The target is a YmaF family protein from Heliobacterium mobile.

Target sequence: MSMLHTHRFSFLTNRAKNHRHRMSGFTTYKADVPGHRHVFFGSTTLSLDHVHFFTNVTGPPVRVRGGEHFHRMRGRTSFILGHSHAYNGRSQLDRDLPTIR

Starting antibody Fv, with heavy chain (HC) and light chain (LC) each numbered sequentially: VH: QVQLVQSGAEVKKPGASVKVSCKASGYISDFDFISWVRQAPGQGIEWMGWIFLDEGTKNYAQKVQGRVTMTTDRSTSTAYMDLRSLRSDDTAVYYCARGRIVEDKGRDYFNAMDVWGQGTTVTVSS VL: DVVMTQSPLSLPVTLGQPASISCRSSQSLVNGNGNSLLNWFQQRPGQSPRRLIYKASSRDSGVPDRFSGSGSGTDFTLKISRVEAEDVGFYYCMQSLSPLFTFGGGTKVEIK

Computed backbone of the complex, before any changes:
Amino acid sequence: MSMLHTHRFSFLTNRAKNHRHRMSGFTTYKADVPGHRHVFFGSTTLSLDHVHFFTNVTGPPVRVRGGEHFHRMRGRTSFILGHSHAYNGRSQLDRDLPTIR
Amino acid sequence: QVQLVQSGAEVKKPGASVKVSCKASGYISDFDFISWVRQAPGQGIEWMGWIFLDEGTKNYAQKVQGRVTMTTDRSTSTAYMDLRSLRSDDTAVYYCARGRIVEDKGRDYFNAMDVWGQGTTVTVSS
Amino acid sequence: DVVMTQSPLSLPVTLGQPASISCRSSQSLVNGNGNSLLNWFQQRPGQSPRRLIYKASSRDSGVPDRFSGSGSGTDFTLKISRVEAEDVGFYYCMQSLSPLFTFGGGTKVEIK
Repeated sequence: MSMLHTHRFSFLTNRAKNHRHRMSGFTTYKADVPGHRHVFFGSTTLSLDHVHFFTNVTGPPVRVRGGEHFHRMRGRTSFILGHSHAYNGRSQLDRDLPTIR
Repeated sequence: QVQLVQSGAEVKKPGASVKVSCKASGYISDFDFISWVRQAPGQGIEWMGWIFLDEGTKNYAQKVQGRVTMTTDRSTSTAYMDLRSLRSDDTAVYYCARGRIVEDKGRDYFNAMDVWGQGTTVTVSS
Repeated sequence: DVVMTQSPLSLPVTLGQPASISCRSSQSLVNGNGNSLLNWFQQRPGQSPRRLIYKASSRDSGVPDRFSGSGSGTDFTLKISRVEAEDVGFYYCMQSLSPLFTFGGGTKVEIK
């Protein structure tokens, strides 16, 4: 089996209804093959007494100097209390099989 | 066409463990996950959790967290649900059901439980 | 957890007449694309559940057109336009917006 990796992510949504939420967690695991993508999902941080849900798939790997990579993470959260939030963030760089999940 | 075939019925004593298998045949993608649910006699459906077949990322329902372990064997396209410290109220039919992450204008939803296994009866009695 | 509430719990129906089952969620089921992630399942006596409806109103392949789903946000309805004998069984709604899926309590449909 090829070595699998995950990406940590932590970034803010856009501002909507005069607030933002943080989206954070770890992606699903994938082998580092050309064009691979990860699933990410969860709930945002609590802000103004609510959270939003998110489920999406990353963009393909974006290589940086040194051979490590990250993925772009774009979309919108669930629609709760009359609004949703856009997000356009990026994962942190790849890691070998982490022990947390 | 995907089919899910589960392992056979089990009879267990309280305090034992049970491991139910769910083998998927047909096309399976990197975005497929297996949900586990159970249904006690005469009762509704209780969701227990799900697991991605390809790599084993999982979520458990809070009620069963601590007693359940879900695993996969990618080489055989088989998911497993292991329930420990069995009690009589764990008597139920256990089902697996396939879902997948589906692109709909940005790949943003769980397409849950479109294919179901045949069920596995687990009886816990002293 | 997102709580799903079905009504009625029991629905005696006459063959050939319409039937309607209600499902209400404790919070909106609308995702970032504007779809309500509400599913309907049928379980005939002695059988595994079968999905009828996804995204509140989309029928799965092979599901008769007498079944229809409607609603958005928090209030949803499954309708059977003309009940047939094979429609006897239990019906469940389920939300899949949250990664922690939750089912309604079920509705028993039976012929009176």

All structures here, and the effects of every substitution, are computed by a structure prediction model rather than measured.

## Design 1

Problem: What does LC P99M do in CDR-L3?

Solution: It is predicted to be damaging. Methionine keeps proline's contact with target F41 and reaches target T55, while HC D30 gains a backbone hydrogen bond to target K30. However, HC T57 and F110 lose target F41, and HC E55 loses target T28. A flexible chain replacing a ring may unsettle the packing around F41. Proline stays.

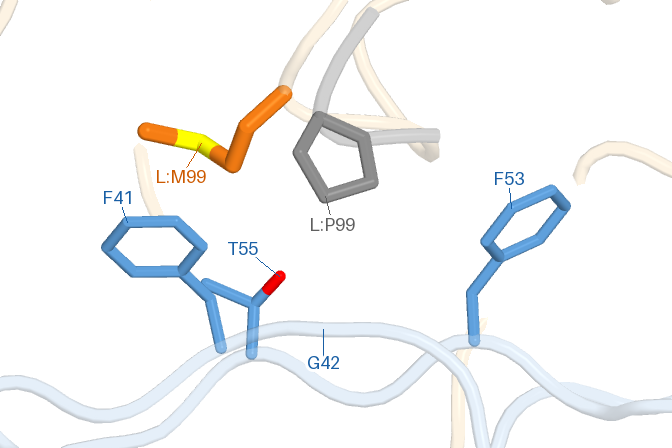
LC P99M near target F41, G42, F53 and T55, with the old side chain gray, the new orange and the target blue. Only one of the repeated predictions is pictured each time, with dashes for its possible hydrogen bonds; the discussion ignores those that don't recur across predictions.

## Design 2

Problem: How does HC G106Y + Y109H affect CDR-H3?

Solution: The pair is predicted to be tolerated. Position 106 gives up a marginal contact with target N56, and either ring at 109 only grazes target T55. Neither position seems to contribute much here, and the parent sequence stands.

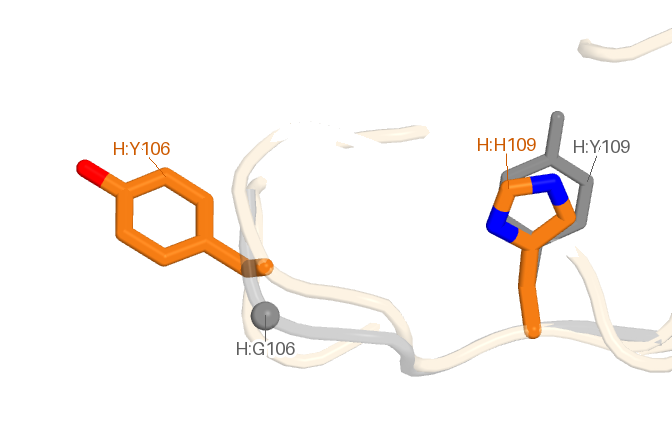
HC G106Y + Y109H, with no target residue close enough to draw.

## Design 3

Problem: What follows from HC D30I + LC G32F, in CDR-H1 and CDR-L1?

Solution: The modelled interface deteriorates sharply, leaving no reliable pose. Isoleucine cannot form HC D30's salt bridge with target K30, and phenylalanine may crowd the backbone hydrogen bond between LC G32 and target T77. Either could be responsible, and both are dropped.

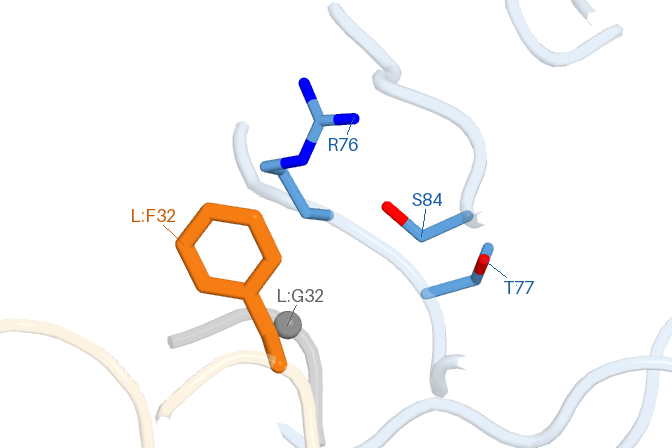
LC G32F near target R76, T77 and S84.

## Design 4

Problem: How does HC F52V + LC G32S, in CDR-H2 and CDR-L1, fare?

Solution: It is predicted to bind far worse, and its placement is uncertain. Valine lacks the reach of HC F52, which rests against target T28 and V39. Serine may restrict the LC backbone beside target T77. The effects cannot be separated, and the parent sequence stays.

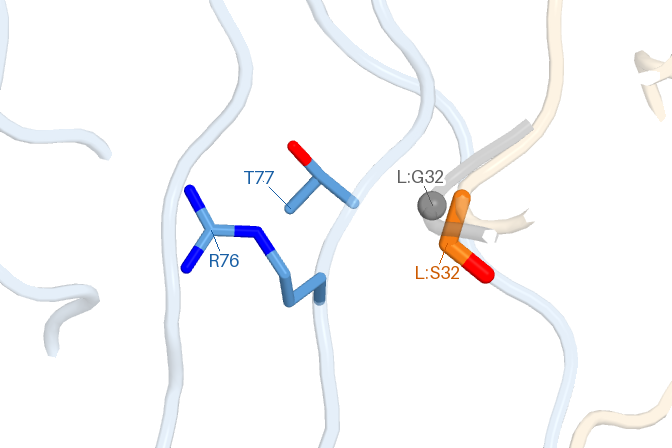
LC G32S beside target R76 and T77.

## Design 5

Problem: What about HC F52L alone?

Solution: This is predicted to be severely damaging, again without a dependable pose. Leucine is hydrophobic too, so the surface at target T28 and V39 probably needs phenylalanine's broad, flat ring. HC F52 remains.

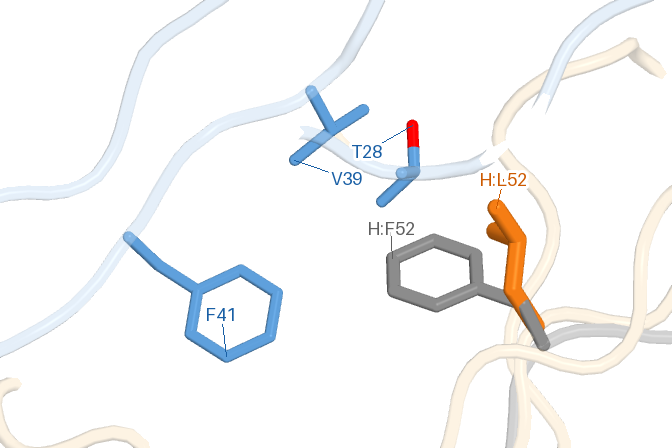
HC F52L near target T28, V39 and F41.

## Design 6

Problem: Does LC V30I change anything in CDR-L1?

Solution: Predicted binding is about the same. Both branched residues lie against target F79 and hydrogen-bond to it backbone to backbone. The extra carbon apparently fits without helping, so valine stays.

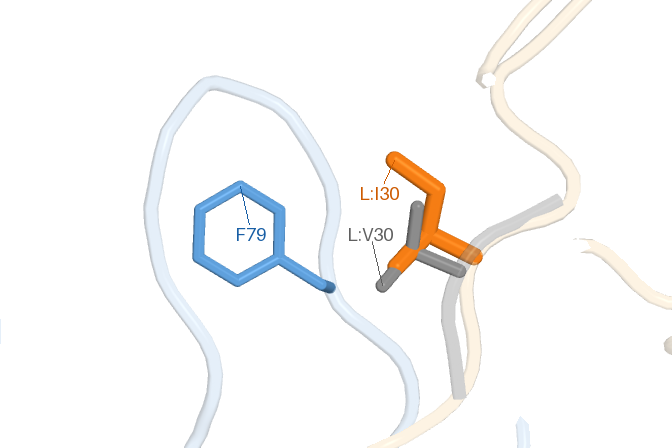
LC V30I beside target F79.

## Design 7

Problem: What comes of HC E55D + LC L37I, in CDR-H2 and CDR-L1?

Solution: The modelled interface improves. The shorter aspartate lets go of target T28 but keeps both the packing on target Y29 and the hydrogen bond to its backbone. Neither residue at LC 37 steadily touches the target. In CDR-H3, HC E103 now meets target V57, and HC D108 gains packing and a backbone hydrogen bond with target T55. The benefit may be indirect and cannot be assigned to either substitution. This becomes the parent sequence.

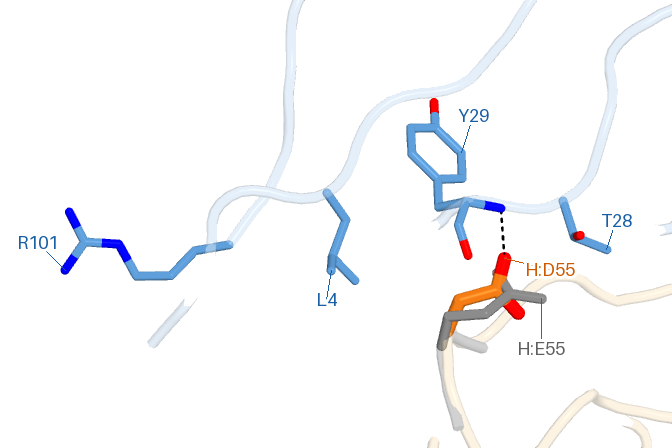
HC E55D near target L4, T28 and Y29.

## Design 8

Problem: How does LC P99F compare with the new parent sequence?

Solution: It is predicted to be tolerated. Proline now touches target F41, G42 and F53, and phenylalanine keeps the first two. An aromatic ring seems an adequate partner for F41 but brings no gain, so proline stays.

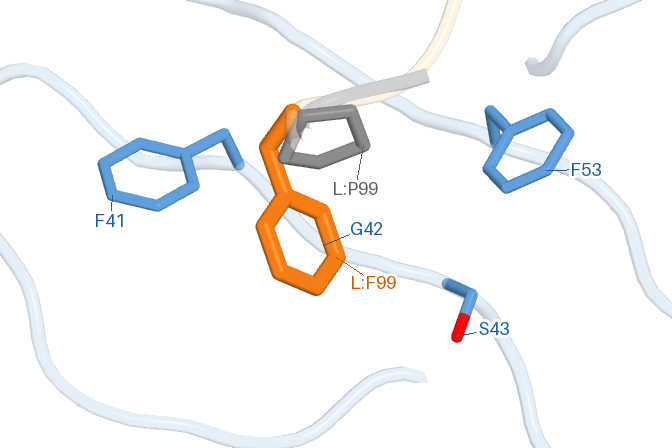
LC P99F near target F41, G42, S43 and F53.

## Design 9

Problem: What does HC F52L + D55E do to CDR-H2?

Solution: The design is predicted to bind much worse. Leucine still touches target T28, while glutamate packs on target Y29 without the backbone hydrogen bond. F52L alone was severely damaging earlier, making it the likelier cause. Neither is kept.

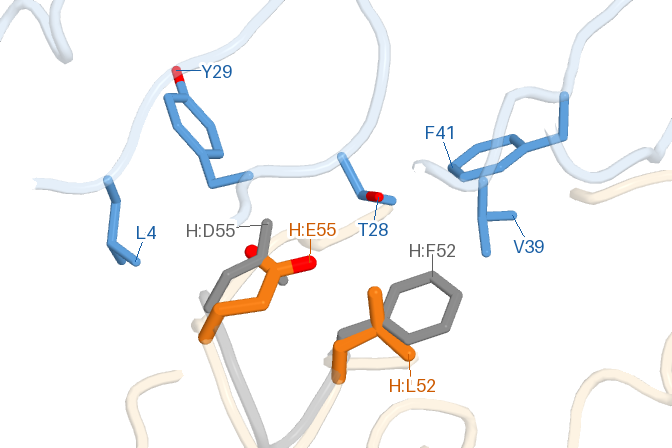
HC F52L + D55E near target T28, Y29, V39 and F41.

## Design 10

Problem: What is the effect of HC D55N + E103D, in CDR-H2 and CDR-H3?

Solution: The modelled interface deteriorates. Asparagine preserves both interactions with target Y29, but aspartate at 103 loses glutamate's salt bridge to target R37 and packing on target V57. HC G106 and R107 also lose target N56 and R76, respectively, although LC G32 regains its bond to target T77. The shorter acid probably falls out of reach, though it is not tested alone. The parent sequence stands.

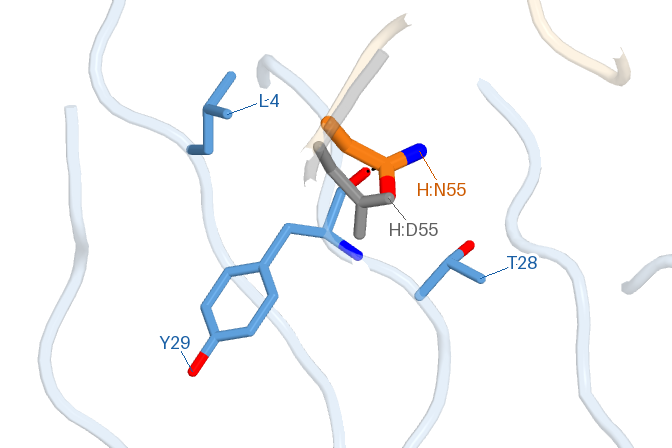
HC D55N near target L4, T28 and Y29.

## Design 11

Problem: How does HC D30E + E103K fare?

Solution: The pair is predicted to be damaging. Glutamate at 30 touches target K30 but forms no salt bridge. Lysine at 103 still packs on target V57, yet places a positive charge beside target R37. Losing either charge pair could explain the result, and both substitutions are discarded.

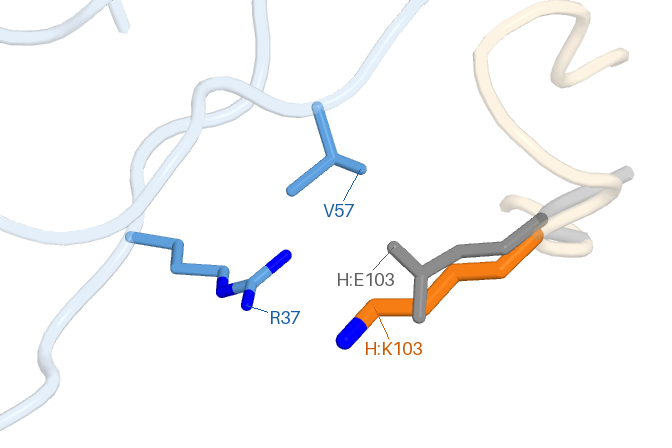
HC E103K near target R37 and V57.

## Design 12

Problem: What happens with HC D108A + LC F101H, in CDR-H3 and CDR-L3?

Solution: The design is predicted to bind better. Aspartate touched target T55 and N56 and hydrogen-bonded to the backbones of target T55 and V57; alanine retains only the N56 contact. LC 101 has no stable target contact before or after. These contacts do not explain the gain, and neither substitution can claim it alone. Both enter the parent sequence.

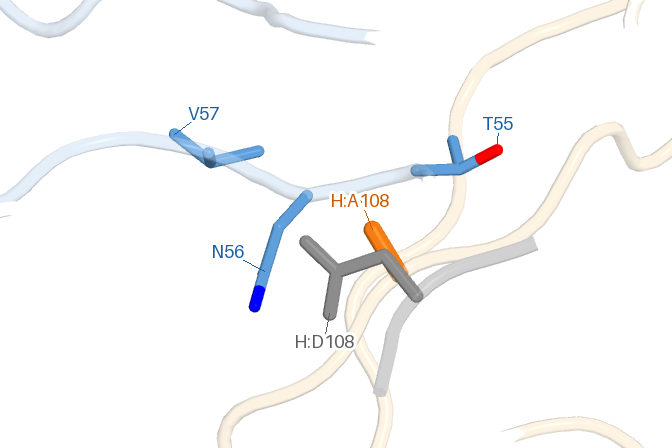
HC D108A beside target T55, N56 and V57.

## Design 13

Problem: What does HC R107N do in CDR-H3?

Solution: It is predicted to be advantageous. Arginine lay against target R76, bringing two positive charges together. Neutral asparagine hydrogen-bonds to target N56 and the backbone of target R76, and HC A108 gains a backbone hydrogen bond with target T55. Trading repulsion for hydrogen bonds plausibly explains the gain. N107 is carried forward.

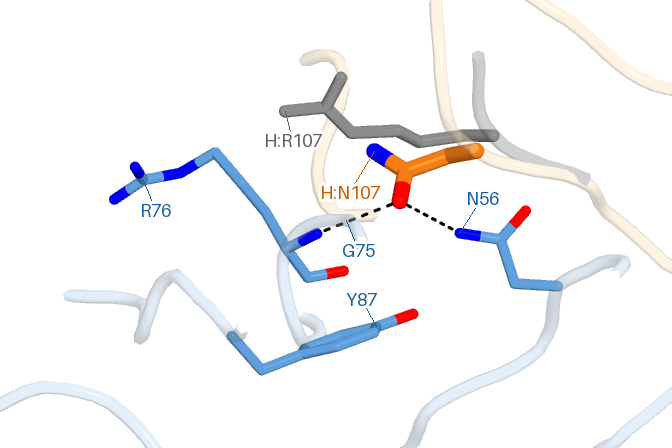
HC R107N near target N56, G75, R76 and Y87.

## Design 14

Problem: Does HC N59D matter in CDR-H2?

Solution: The modelled interface is essentially unchanged. Asparagine only brushes target F41, and aspartate makes no lasting contact, suggesting a peripheral position. The parent sequence is retained.

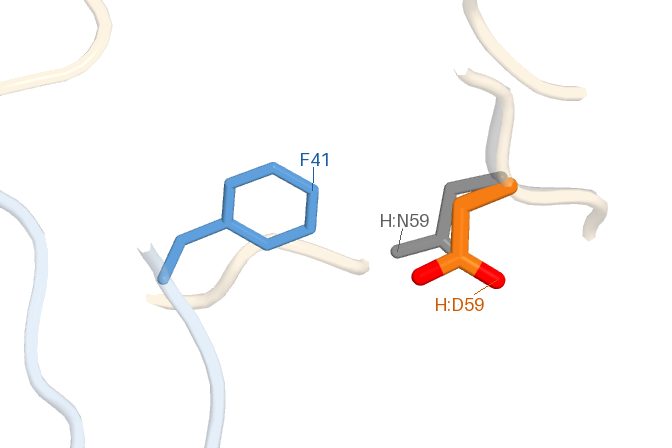
HC N59D near target F41.

## Design 15

Problem: What is the result of HC F31I in CDR-H1?

Solution: It is predicted to be tolerated. Phenylalanine covers target V39 and V57, whereas isoleucine scarcely reaches V39. This packing seems dispensable, perhaps because HC I101 and E103 also meet those valines. Phenylalanine stays.

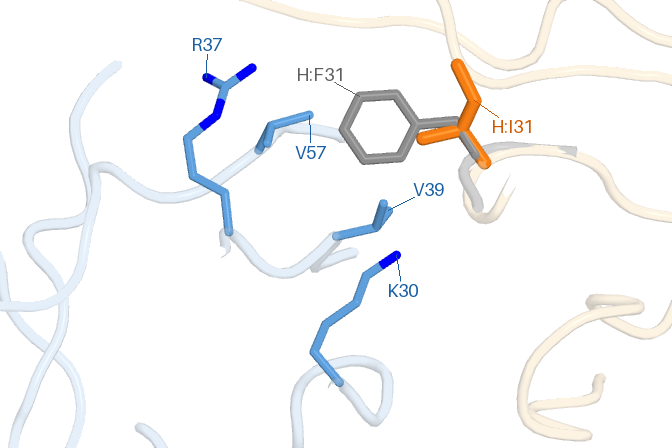
HC F31I near target K30, R37, V39 and V57.

## Design 16

Problem: How does HC D55I + LC S98E, in CDR-H2 and CDR-L3, compare?

Solution: Predicted binding hardly changes. Isoleucine loses the hydrogen bond to target Y29 but packs on target Y29 and L4. LC glutamate touches target F53 as serine did. HC F52 gains target F41, while LC V2 loses target F53. Hydrophobic packing may compensate for the lost bond, and the parent sequence stands.

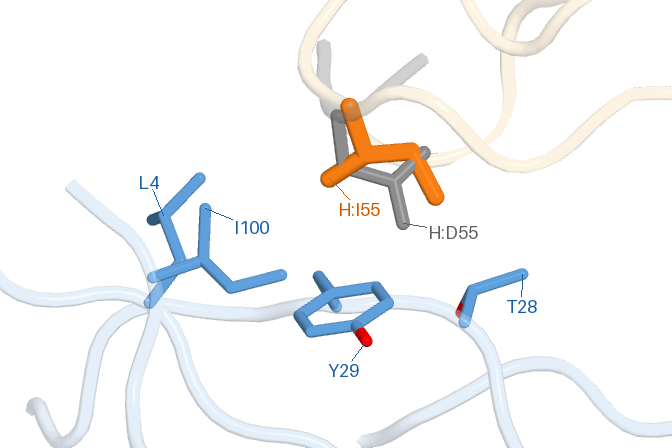
HC D55I near target L4, T28 and Y29.

## What this target wants

The best sequence is design 13, carrying HC E55D + R107N + D108A and LC L37I + F101H. It is predicted to bind far better than the start, with a confidently modelled interface.

Final sequence: VH: QVQLVQSGAEVKKPGASVKVSCKASGYISDFDFISWVRQAPGQGIEWMGWIFLDDGTKNYAQKVQGRVTMTTDRSTSTAYMDLRSLRSDDTAVYYCARGRIVEDKGNAYFNAMDVWGQGTTVTVSS VL: DVVMTQSPLSLPVTLGQPASISCRSSQSLVNGNGNSILNWFQQRPGQSPRRLIYKASSRDSGVPDRFSGSGSGTDFTLKISRVEAEDVGFYYCMQSLSPLHTFGGGTKVEIK

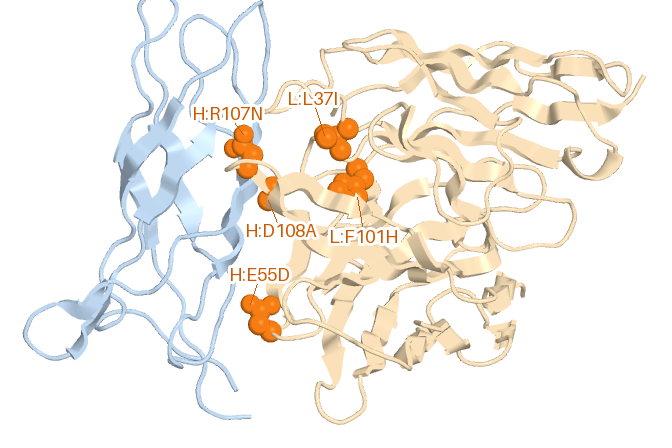
The final complex, with the target pale blue, the binder pale orange and side chains that differ from the start as orange spheres.

The predictions favor aromatic and hydrophobic cover over the target's strands. HC W50, T57 and F110 and LC P99 surround target F41, HC I101 meets target V39, and LC L97 meets target F53. Of these, only LC 99 is varied, and it accepts proline or phenylalanine better than methionine. Beside target T28, HC 52 favors phenylalanine, as every design with a smaller aliphatic residue there fares far worse.

Among polar positions, the predictions favor HC D30 opposite target K30, HC E103 opposite target R37, and neutral HC N107 beside target N56 and R76. LC V30 and G32 bond to the backbone of target F79 and T77. The evidence for D30, E103 and G32 comes only from paired substitutions. HC 31, 55 and 59 and LC 30 allow some variation.

The changes to avoid are shrinking HC F52, enlarging LC G32, altering the length or charge of the salt-bridging acids, and placing positive charges beside the target's arginines.